# Substitutions in a minibinder against a Bacillota SGNH esterase

The target is an SGNH hydrolase-type esterase domain-containing protein from Bacillota.

Target sequence: MPKESYSILLAGDSISRGVVLDREKNKYVITERNYVNLVKGRIKGTIKNISRFGATILKGIEMIKKEFVREKPDVVVLEFGGNDCDFDWEQVAKNPEMEHFPKTDYHLFIQKLKEIIEFLKEFEVVPVLMTLPPLDADRYLKWISKASKEVEENILRWLGSVTKIYWWQERYNSAIRVIAEETKTLVIDVRSAFLYYPDFRNFLCEDGIHPNEEGHKIMAHKIGEYLKKHYPFLLKI

Starting binder sequence: SINLFTEEEYKIGARWAKEYEKRKGVNFSKKKKRQAIYLIIFLLEIIKDNGEDLNDEEIYDEVRKLLDRQL

Here is the predicted structure of the unmutated complex.
């Protein structure tokens, strides 16, 4: 039964917050040309964006439960994994011979994502997952190395190969897809929208991990096409 | 199936849900009772995280306001 207005809660990280790298200032800033702003005028209702820089799935669950105490939404969009799969690169560089772990254990990430999905379904709230935009491992290695050859070499010694940066993120992205299928949960596949292009790196900031403003346009377009095809009642005419 | 809450958290939430039912003169369906329990647990975690030292009547008032609003 369609409603005149839908309440959409967006829970994500820096990407959903609209964080981009300002090249002139060499600082992270929030762009008004982010994918949330690009789509919200097309939605029947409101989007409440509770996304935070650096958020993991654990932080996301904390934010969602606080919002549920205030007001239950109709839909929750979940955009997590990018920080969960990331490492403390400063510690890796200092101690490349030691064992290091991602911010959120892989199996814990899976467990918690399933838990929040089951919770949302219990309240008849529609969970929607989002896949992760691809990263540029070479740019990211350069970025976390902070122009220090020694730091770069130590990180590579622990990693074994720069390609491992992409593999770690892909593990978590793959988990999102598997969980969506297993739980019959809606998923918006923004990752494929980037990979459609021969050189998706043109749509990433110089840090290799944040979509730039053109990348946000790709995300917004994919979301719009997904809604038009599957849930046109959420769009304004 | 993985529970979001410990057995102790669930028991506490269930006691408050039962207290709400008693005072309001209502009986939740099985589904609404689960929803009430989950909401109560979230509320109690928030109260604890904020450092609030509420007595039982103050806690009940918060539970009542929450459940009246959500259920």
């Amino acid at each position: 039964m369609p409603k005149e207005s839908y309440s959409i809660l967006l829970a994500g990280d820096s990407i959903s917050r609209g964080v981009v790298l300002d090249r002139e200032k060499n600082k992270y800033v929030i762009t008004e040309r982010n994918y949330v702003n690009l789509v919200k005028g097309r939605i029947k209702g409101t989007i409440k964006n509770i996304s935070r820089f650096g958020a993991t799935i654990l932080k996301g669950i904390e934010m969602i439960k606080k919002e549920f105490v205030r007001e239950k939404p109709d839909v929750v969009v979940l955009e997590f994994g990018g920080n969960d799969c990331d490492f403390d690169w400063e510690q890796v560089a200092k101690n490349p011979e030691m064992e290091h772990f991602p911010k959120t254990d892989y199996h814990l990430f899976i467990q918690k994502l399933k838990e929040i999905i089951e919770f949302l379904k219990e309240f008849e709230v529609v969970p929607v997952l989002m896949t992760l935009p691809p990263l540029d491992a070479d740019r990211y290695l350069k970025w976390i190395s902070k122009a220090s050859k020694e730091v770069e070499e130590n990180i590579l010694r622990w990693l074994g190969s720069v390609t491992k940066i992409y593999w770690w993120q892909e593990r978590y992205n793959s988990a999102i897809r598997v969980i969506a299928e297993e739980t019959k949960t809606l998923v918006i596949d923004v990752r494929s929208a980037f990979l459609y292009y021969p050189d998706f790196r043109n749509f990433l900031c110089e840090d290799g991990i944040h979509p730039n403003e053109e990348g946000h346009k790709i995300m917004a377009h994919k979301i719009g096409e997904y809604l038009k095809k599957h849930y046109p009642f959420l769009l304004k005419i | 199936s993985i529970n979001l809450f410990t057995e102790e958290e669930y028991k506490i939430g269930a006691r408050w849900a039962k207290e709400y039912e008693k005072r309001k003169g209502v009986n939740f369906s099985k589904k609404k009772k689960r929803q009430a329990i989950y909401l109560i647990i979230f509320l109690l975690e928030i109260i604890k995280d904020n450092g609030e030292d509420l007595n039982d009547e103050e806690i009940y008032d918060e539970v009542r306001k929450l459940l009246d609003r959500q259920l």

All structures and outcomes described here are computed predictions, and none comes from a binding measurement.

## The charged rim and the central patch

The first design changes binder Lys31 to Asn and Arg69 to Trp. Lys31, in helix 2, forms a salt bridge with target Glu124, while Arg69, in helix 3, hydrogen-bonds to the backbone of target Val69 and Arg70. The design ranks lower than the starting sequence, which remains the working design. No reliable binding arrangement is predicted. Losing polar anchors on both helices is a plausible cause, but the two effects cannot be separated.

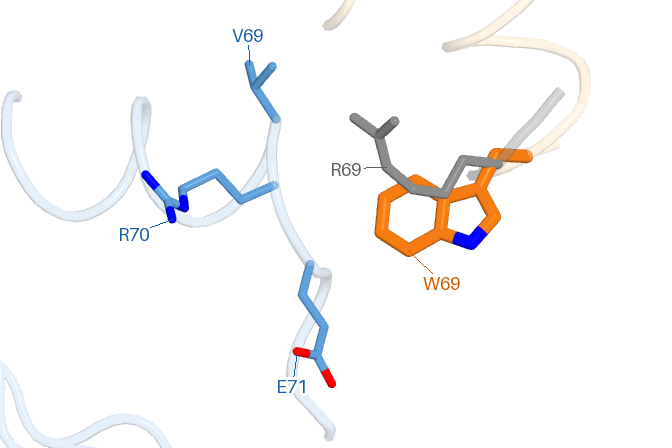
Binder Arg69 to Trp near target Val69, Arg70 and Glu71, with the old side chain gray, the new one orange and target residues blue. Dashes in these pictures mark polar contacts in a single prediction; the text counts only contacts that most of the models share.

Binder Leu4 to Thr is next paired with Phe42 to Tyr. Leu4, in the N-terminal loop, lies against target Glu115 and Phe119, and Phe42, in helix 2, against target Lys65 and Phe119. Predicted affinity is about the same, and neither substitution is kept. Tyr42 retains the old ring's partners, whereas Thr4 only grazes Glu115. Binder Tyr38 loses target Phe119 and binder Leu43 gains target Val69, so small losses and gains may cancel.

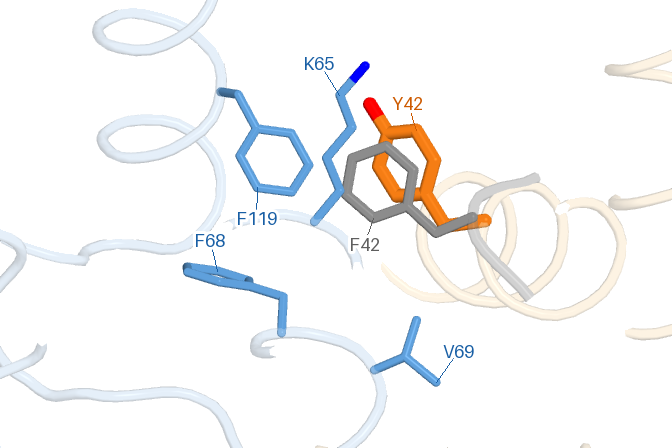
Binder Phe42 to Tyr among target Lys65, Phe68, Val69 and Phe119.

Two charges in binder helix 2 are reversed by Lys31 to Glu and Glu45 to Lys. The original residues form salt bridges with target Glu124 and Lys65, respectively. This design ranks lower, and its placement on the target is uncertain. Each substitution would put like charges together where opposite ones had paired, so repulsion at either site could be responsible.

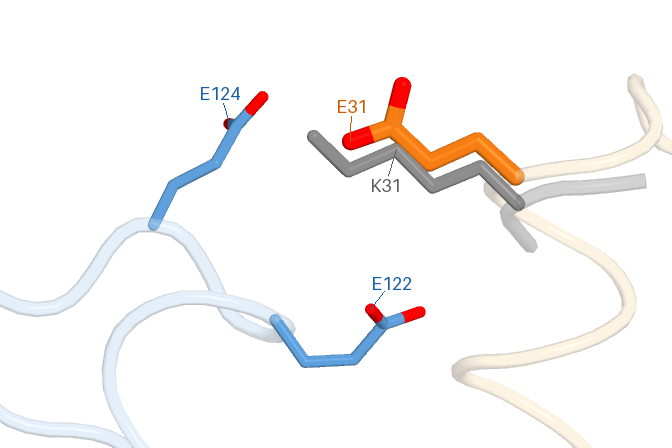
Binder Lys31 to Glu beside target Glu122 and Glu124.

Binder Lys31 to Arg, made alone, again alters the partner of target Glu124. The ranking is essentially unchanged, and lysine stays. Arg31 rests against Glu124 without the salt bridge and hydrogen-bonds to the backbone of target Lys121 and Glu122, while binder Ile2 gains contact with target Lys114. The new interactions appear to be worth about as much as the old one.

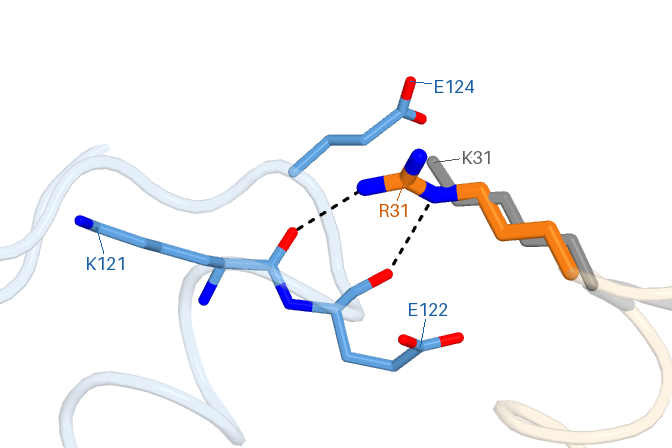
Binder Lys31 to Arg with target Lys121, Glu122 and Glu124.

The next design combines binder Ser1 to Arg with Tyr38 to Asn. Ser1 only brushes target Glu118, while Tyr38, in helix 2, lies across target Phe119, Glu122 and Phe123. Predicted affinity is lower, and no well-defined complex emerges. A short, polar asparagine probably cannot cover the phenylalanines as tyrosine does, although a contribution from Arg1 is not excluded.

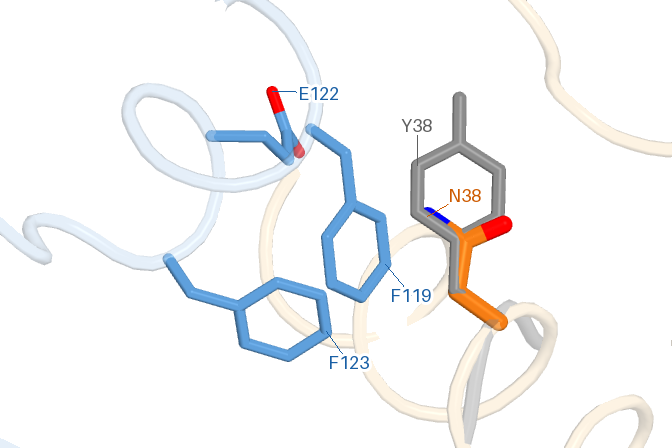
Binder Tyr38 to Asn facing target Phe119, Glu122 and Phe123.

## Helices 2 and 3 against target Val69 and Phe123

Binder Leu66 to Lys changes a helix 3 residue that sits against target Val69. The design ranks lower and has no dependable predicted position on the target. The likely reason is that a charged amine is costly to shield from water beside valine, which offers it no polar partner.

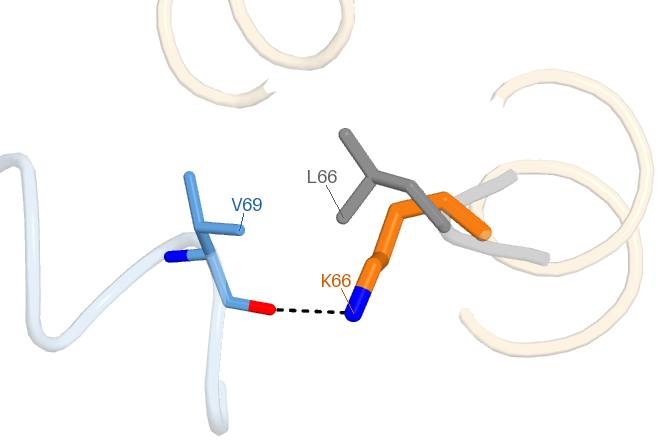
Binder Leu66 to Lys next to target Val69.

In helix 2, binder Glu45 to Gln comes with Ile46 to Val. Glu45 pairs with the charge of target Lys65, and Ile46 touches target Lys66 and Val69. Predicted affinity holds steady, and the pair is not retained. Gln45 lies against Lys65 and hydrogen-bonds to it, Val46 contacts target Lys65 and Lys66, and binder Ile2 reaches target Lys114. A neutral hydrogen-bonding group seems able to stand in for the salt bridge in this setting.

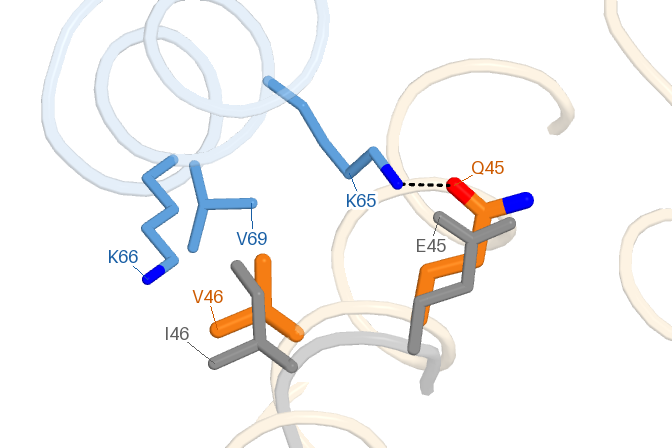
Binder Glu45 to Gln and Ile46 to Val with target Lys65, Lys66 and Val69.

Binder Leu66 to Met returns to the helix 3 contact with target Val69. It ranks level with the working design and is not adopted. Met66 preserves the contact, and binder Gln70 adds a hydrogen bond to the Val69 backbone. Together with the lysine result, this suggests that nonpolar character matters more here than leucine's exact shape.

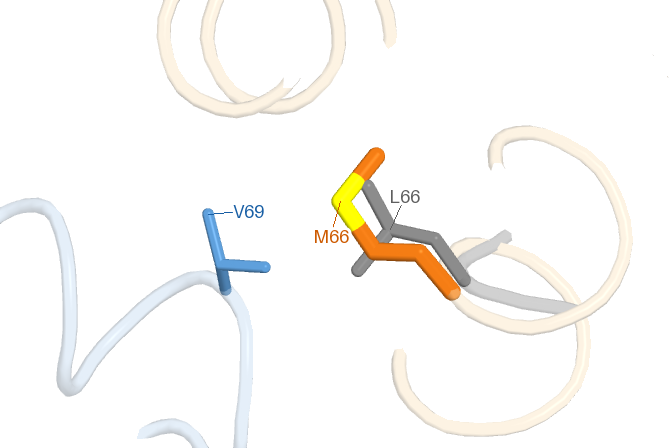
Binder Leu66 to Met next to target Val69.

Binder Gln35 to Ile replaces a helix 2 residue that hydrogen-bonds to the backbone of target Glu122 and touches target Phe123. There is no clear change in rank, so glutamine remains. Ile35 keeps the Phe123 contact but cannot form the hydrogen bond. Either that bond contributes little, or nonpolar contact with the ring makes up for it.

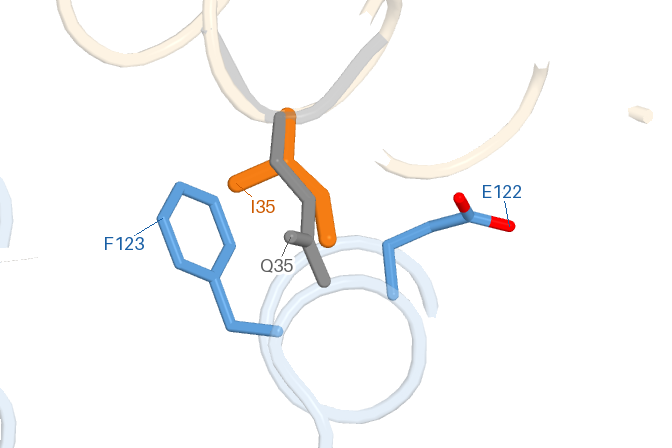
Binder Gln35 to Ile beside target Glu122 and Phe123.

Binder Phe42 to Ile and Gln70 to Leu are made together. Phe42 contacts target Lys65 and Phe119, and Gln70, near the end of helix 3, hydrogen-bonds to the backbone of target Phe68. Predicted affinity is much higher, and this becomes the working design.

Ile42 keeps the old partners and also reaches target Val69, while Leu70 trades the hydrogen bond for contact with the same valine. Elsewhere, binder Gln35 settles against target Glu122, binder Ile46 leaves Val69, and binder Lys31 loses its close packing with target Glu124. Aliphatic side chains probably enclose Val69 more snugly, though the gain cannot be assigned to either substitution alone.

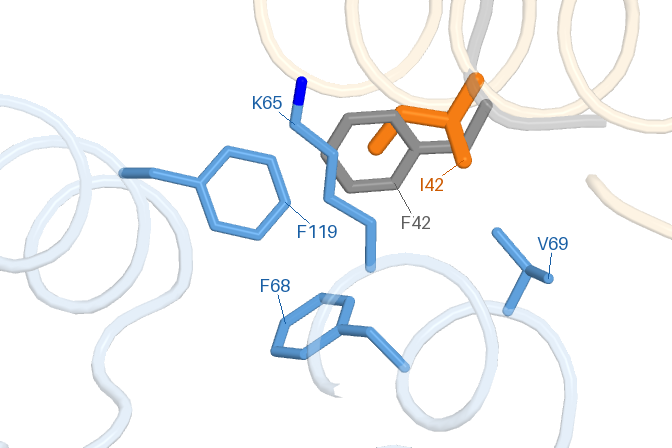
Binder Phe42 to Ile among target Lys65, Phe68, Val69 and Phe119.

Binder Leu70 to Lys then changes the newly placed neighbor of target Val69. The result ranks lower, and leucine stays. Lys70 restores the hydrogen bond to the target Phe68 backbone and touches target Val69 and Glu71, and binder Ile46 regains Val69. These added contacts do not explain the drop. As at binder position 66, a nonpolar side chain may simply suit the valine better than a charged one.

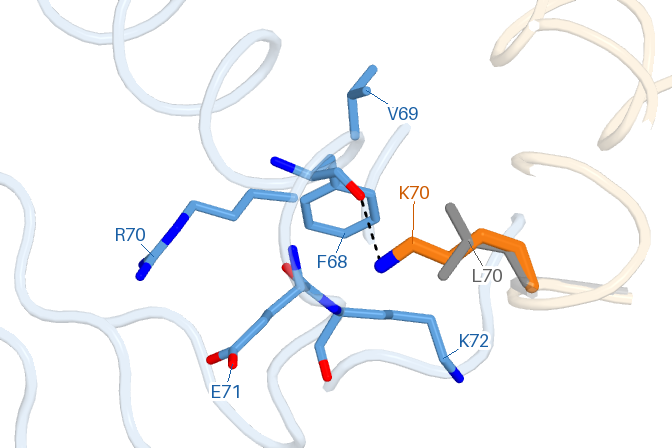
Binder Leu70 to Lys near target Phe68, Val69 and Glu71.

## The helix 2 face and outlying positions

Binder Ile42 to Val is combined with Asn55 to Asp. Ile42 touches target Lys65, Val69 and Phe119, whereas Asn55 lies in a loop with no lasting target contact. The design ranks about equally and is not carried forward. Val42 keeps the same partners, Asp55 stays out of the interface, and binder Ile46 again meets Val69. A smaller β-branched side chain appears sufficient at position 42.

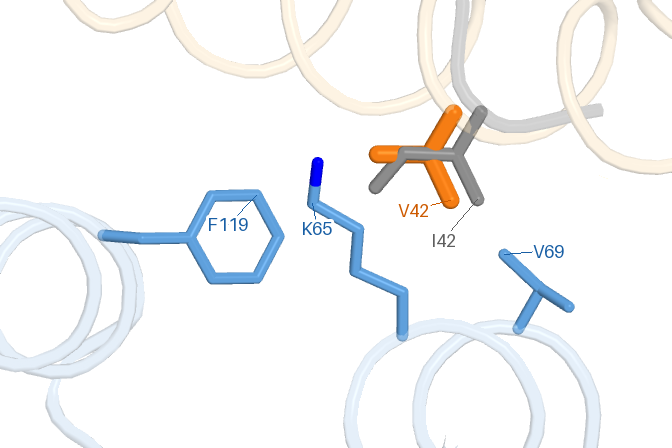
Binder Ile42 to Val with target Lys65, Val69 and Phe119.

Binder Glu7 to Asp shortens a helix 1 side chain that makes no persistent contact with the target. Predicted affinity is similar, and glutamate is kept. Asp7 is likewise unengaged, so the target presumably senses little of this charge-preserving substitution.

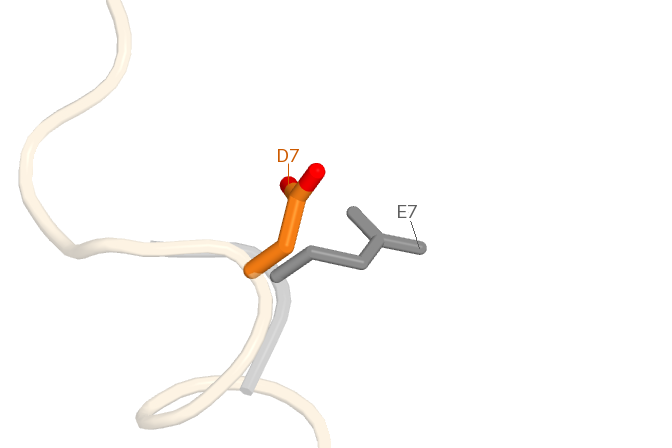
Binder Glu7 to Asp, with no target residue near enough to be drawn.

The next design carries binder Gln35 to Arg and Glu62 to Lys. Gln35 lies against target Glu122 and Phe123 and hydrogen-bonds to the Glu122 backbone, while Glu62, in helix 3, has no regular target partner. It ranks higher, and both substitutions enter the working design. Arg35 retains glutamine's contacts and adds a salt bridge with target Glu124. Lys62 makes no steady contact, but both changes make the binder more positive, which may suit the acidic residues around this site. The salt bridge is therefore only one possible source of the gain.

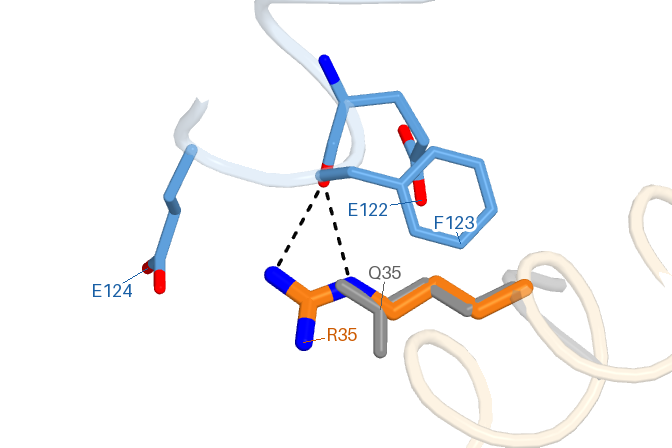
Binder Gln35 to Arg beside target Glu122, Phe123 and Glu124.

Binder Ile42 to Pro and Leu66 to Phe both alter residues touching target Val69, with Ile42 also meeting target Lys65 and Phe119. Predicted affinity is much lower, and the binder cannot be placed with confidence. Proline lacks the backbone amide hydrogen that a helix uses and probably distorts helix 2. Phenylalanine may also crowd the valine, and the share of each is unresolved.

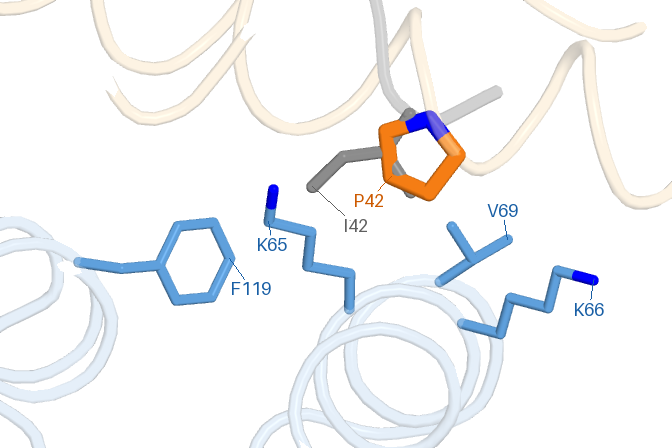
Binder Ile42 to Pro among target Lys65, Lys66, Val69 and Phe119.

## The N-terminal loop and the surface from target Glu115 to Glu124

Binder Asn3 to Leu accompanies Leu39 to Met. Asn3, in the N-terminal loop, makes glancing contact with target Glu115, and Leu39, in helix 2, sits against target Phe68 and Phe123. The pair ranks lower than the working design. Leu3 only skims target Glu115 and Glu118. Met39 keeps both phenylalanines and reaches target Val69, but binder Leu66 loses that valine and binder Tyr38 loses target Phe119. Methionine may displace its neighbors, although an effect of Leu3 on the loop is also possible.

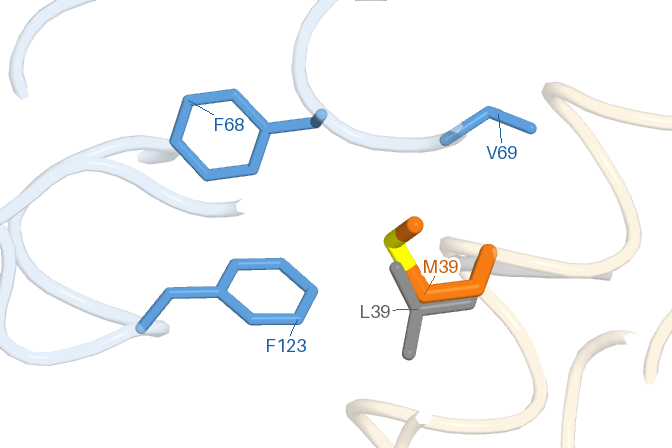
Binder Leu39 to Met with target Phe68, Val69 and Phe123.

Binder Asn3 to Gly, made alone, removes the side chain that grazes target Glu115. Predicted affinity is higher, and Gly3 joins the working design. Glycine itself still only brushes Glu115, but binder Phe5 now lies against target Lys65 and Phe119. Glycine permits backbone angles that are less accessible to asparagine and especially leucine, which may let the loop bring Phe5 onto the target.

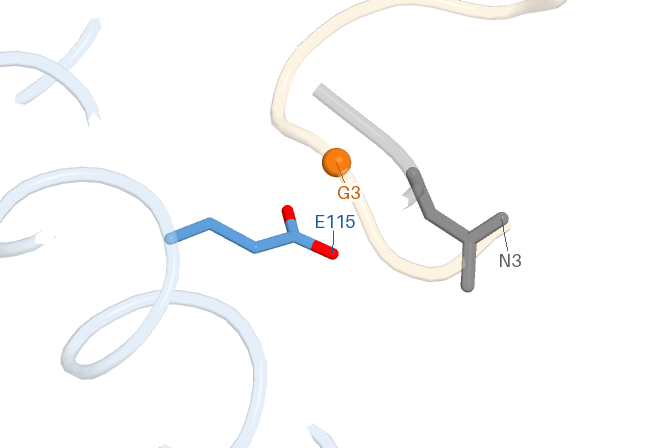
Binder Asn3 to Gly near target Glu115.

Binder Arg35 to Gln is paired with binder Lys65 to Asp. Arg35 contacts target Glu122 and Phe123 and forms a salt bridge with target Glu124, while the binder's Lys65, in helix 3, has no stable target contact. The rank is about the same, and the working design is unchanged. Gln35 keeps the Glu122 backbone hydrogen bond and the Phe123 contact but lacks the salt bridge, and Asp65 stays unengaged. Unless Asp65 compensates, that bridge seems dispensable, which cautions against crediting Arg35 alone for the earlier gain.

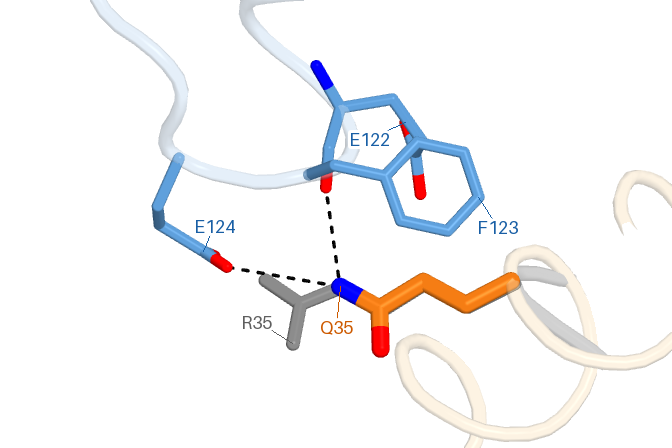
Binder Arg35 to Gln beside target Glu122, Phe123 and Glu124.

## The whole interface

The best design overall carries Asn3 to Gly, Gln35 to Arg, Phe42 to Ile, Glu62 to Lys and Gln70 to Leu. It ranks far higher than the starting binder, and its interface is predicted with confidence.

Final binder sequence: SIGLFTEEEYKIGARWAKEYEKRKGVNFSKKKKRRAIYLIIILLEIIKDNGEDLNDEEIYDKVRKLLDRLL

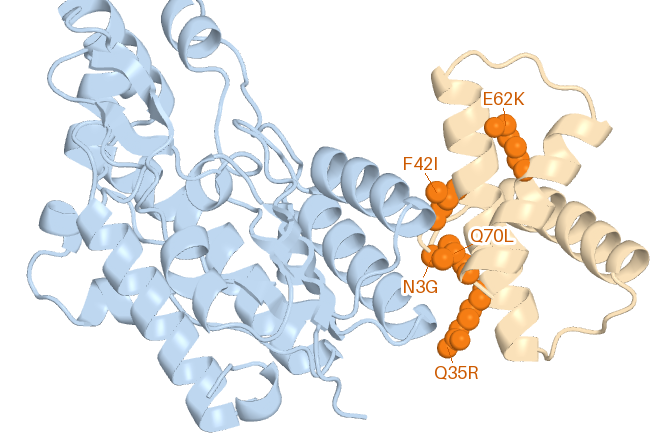
The final complex, with the target pale blue, the binder pale orange and side chains that differ from the start as orange spheres.

The predictions favor a binder that covers target Phe68, Val69, Phe119 and Phe123 with largely nonpolar side chains. Around Val69, they favor binder Ile42, Leu66 and Leu70, with valine tolerated at 42 and methionine at 66. Binder Tyr38 and Leu39 cover the phenylalanines, joined by Leu4 and, when position 3 is glycine, by Phe5.

At the rim, the favored design offers complementary polar groups. Binder Lys31, Arg34 and Arg35 face target Glu122 and Glu124, binder Glu45 pairs with target Lys65, and binder Arg69 hydrogen-bonds to the backbone of target Val69 and Arg70. There is some latitude here, since designs with arginine at 31, glutamine or isoleucine at 35, or glutamine at 45 hold their rank.

The predictions disfavor lysine at binder positions 66 and 70. Less certainly, because these substitutions come in pairs, they also argue against reversing the rim charges, removing the polar anchors at 31 and 69, shrinking Tyr38 to a small polar residue, lengthening Leu39, and placing proline at 42 or an aromatic ring at 66.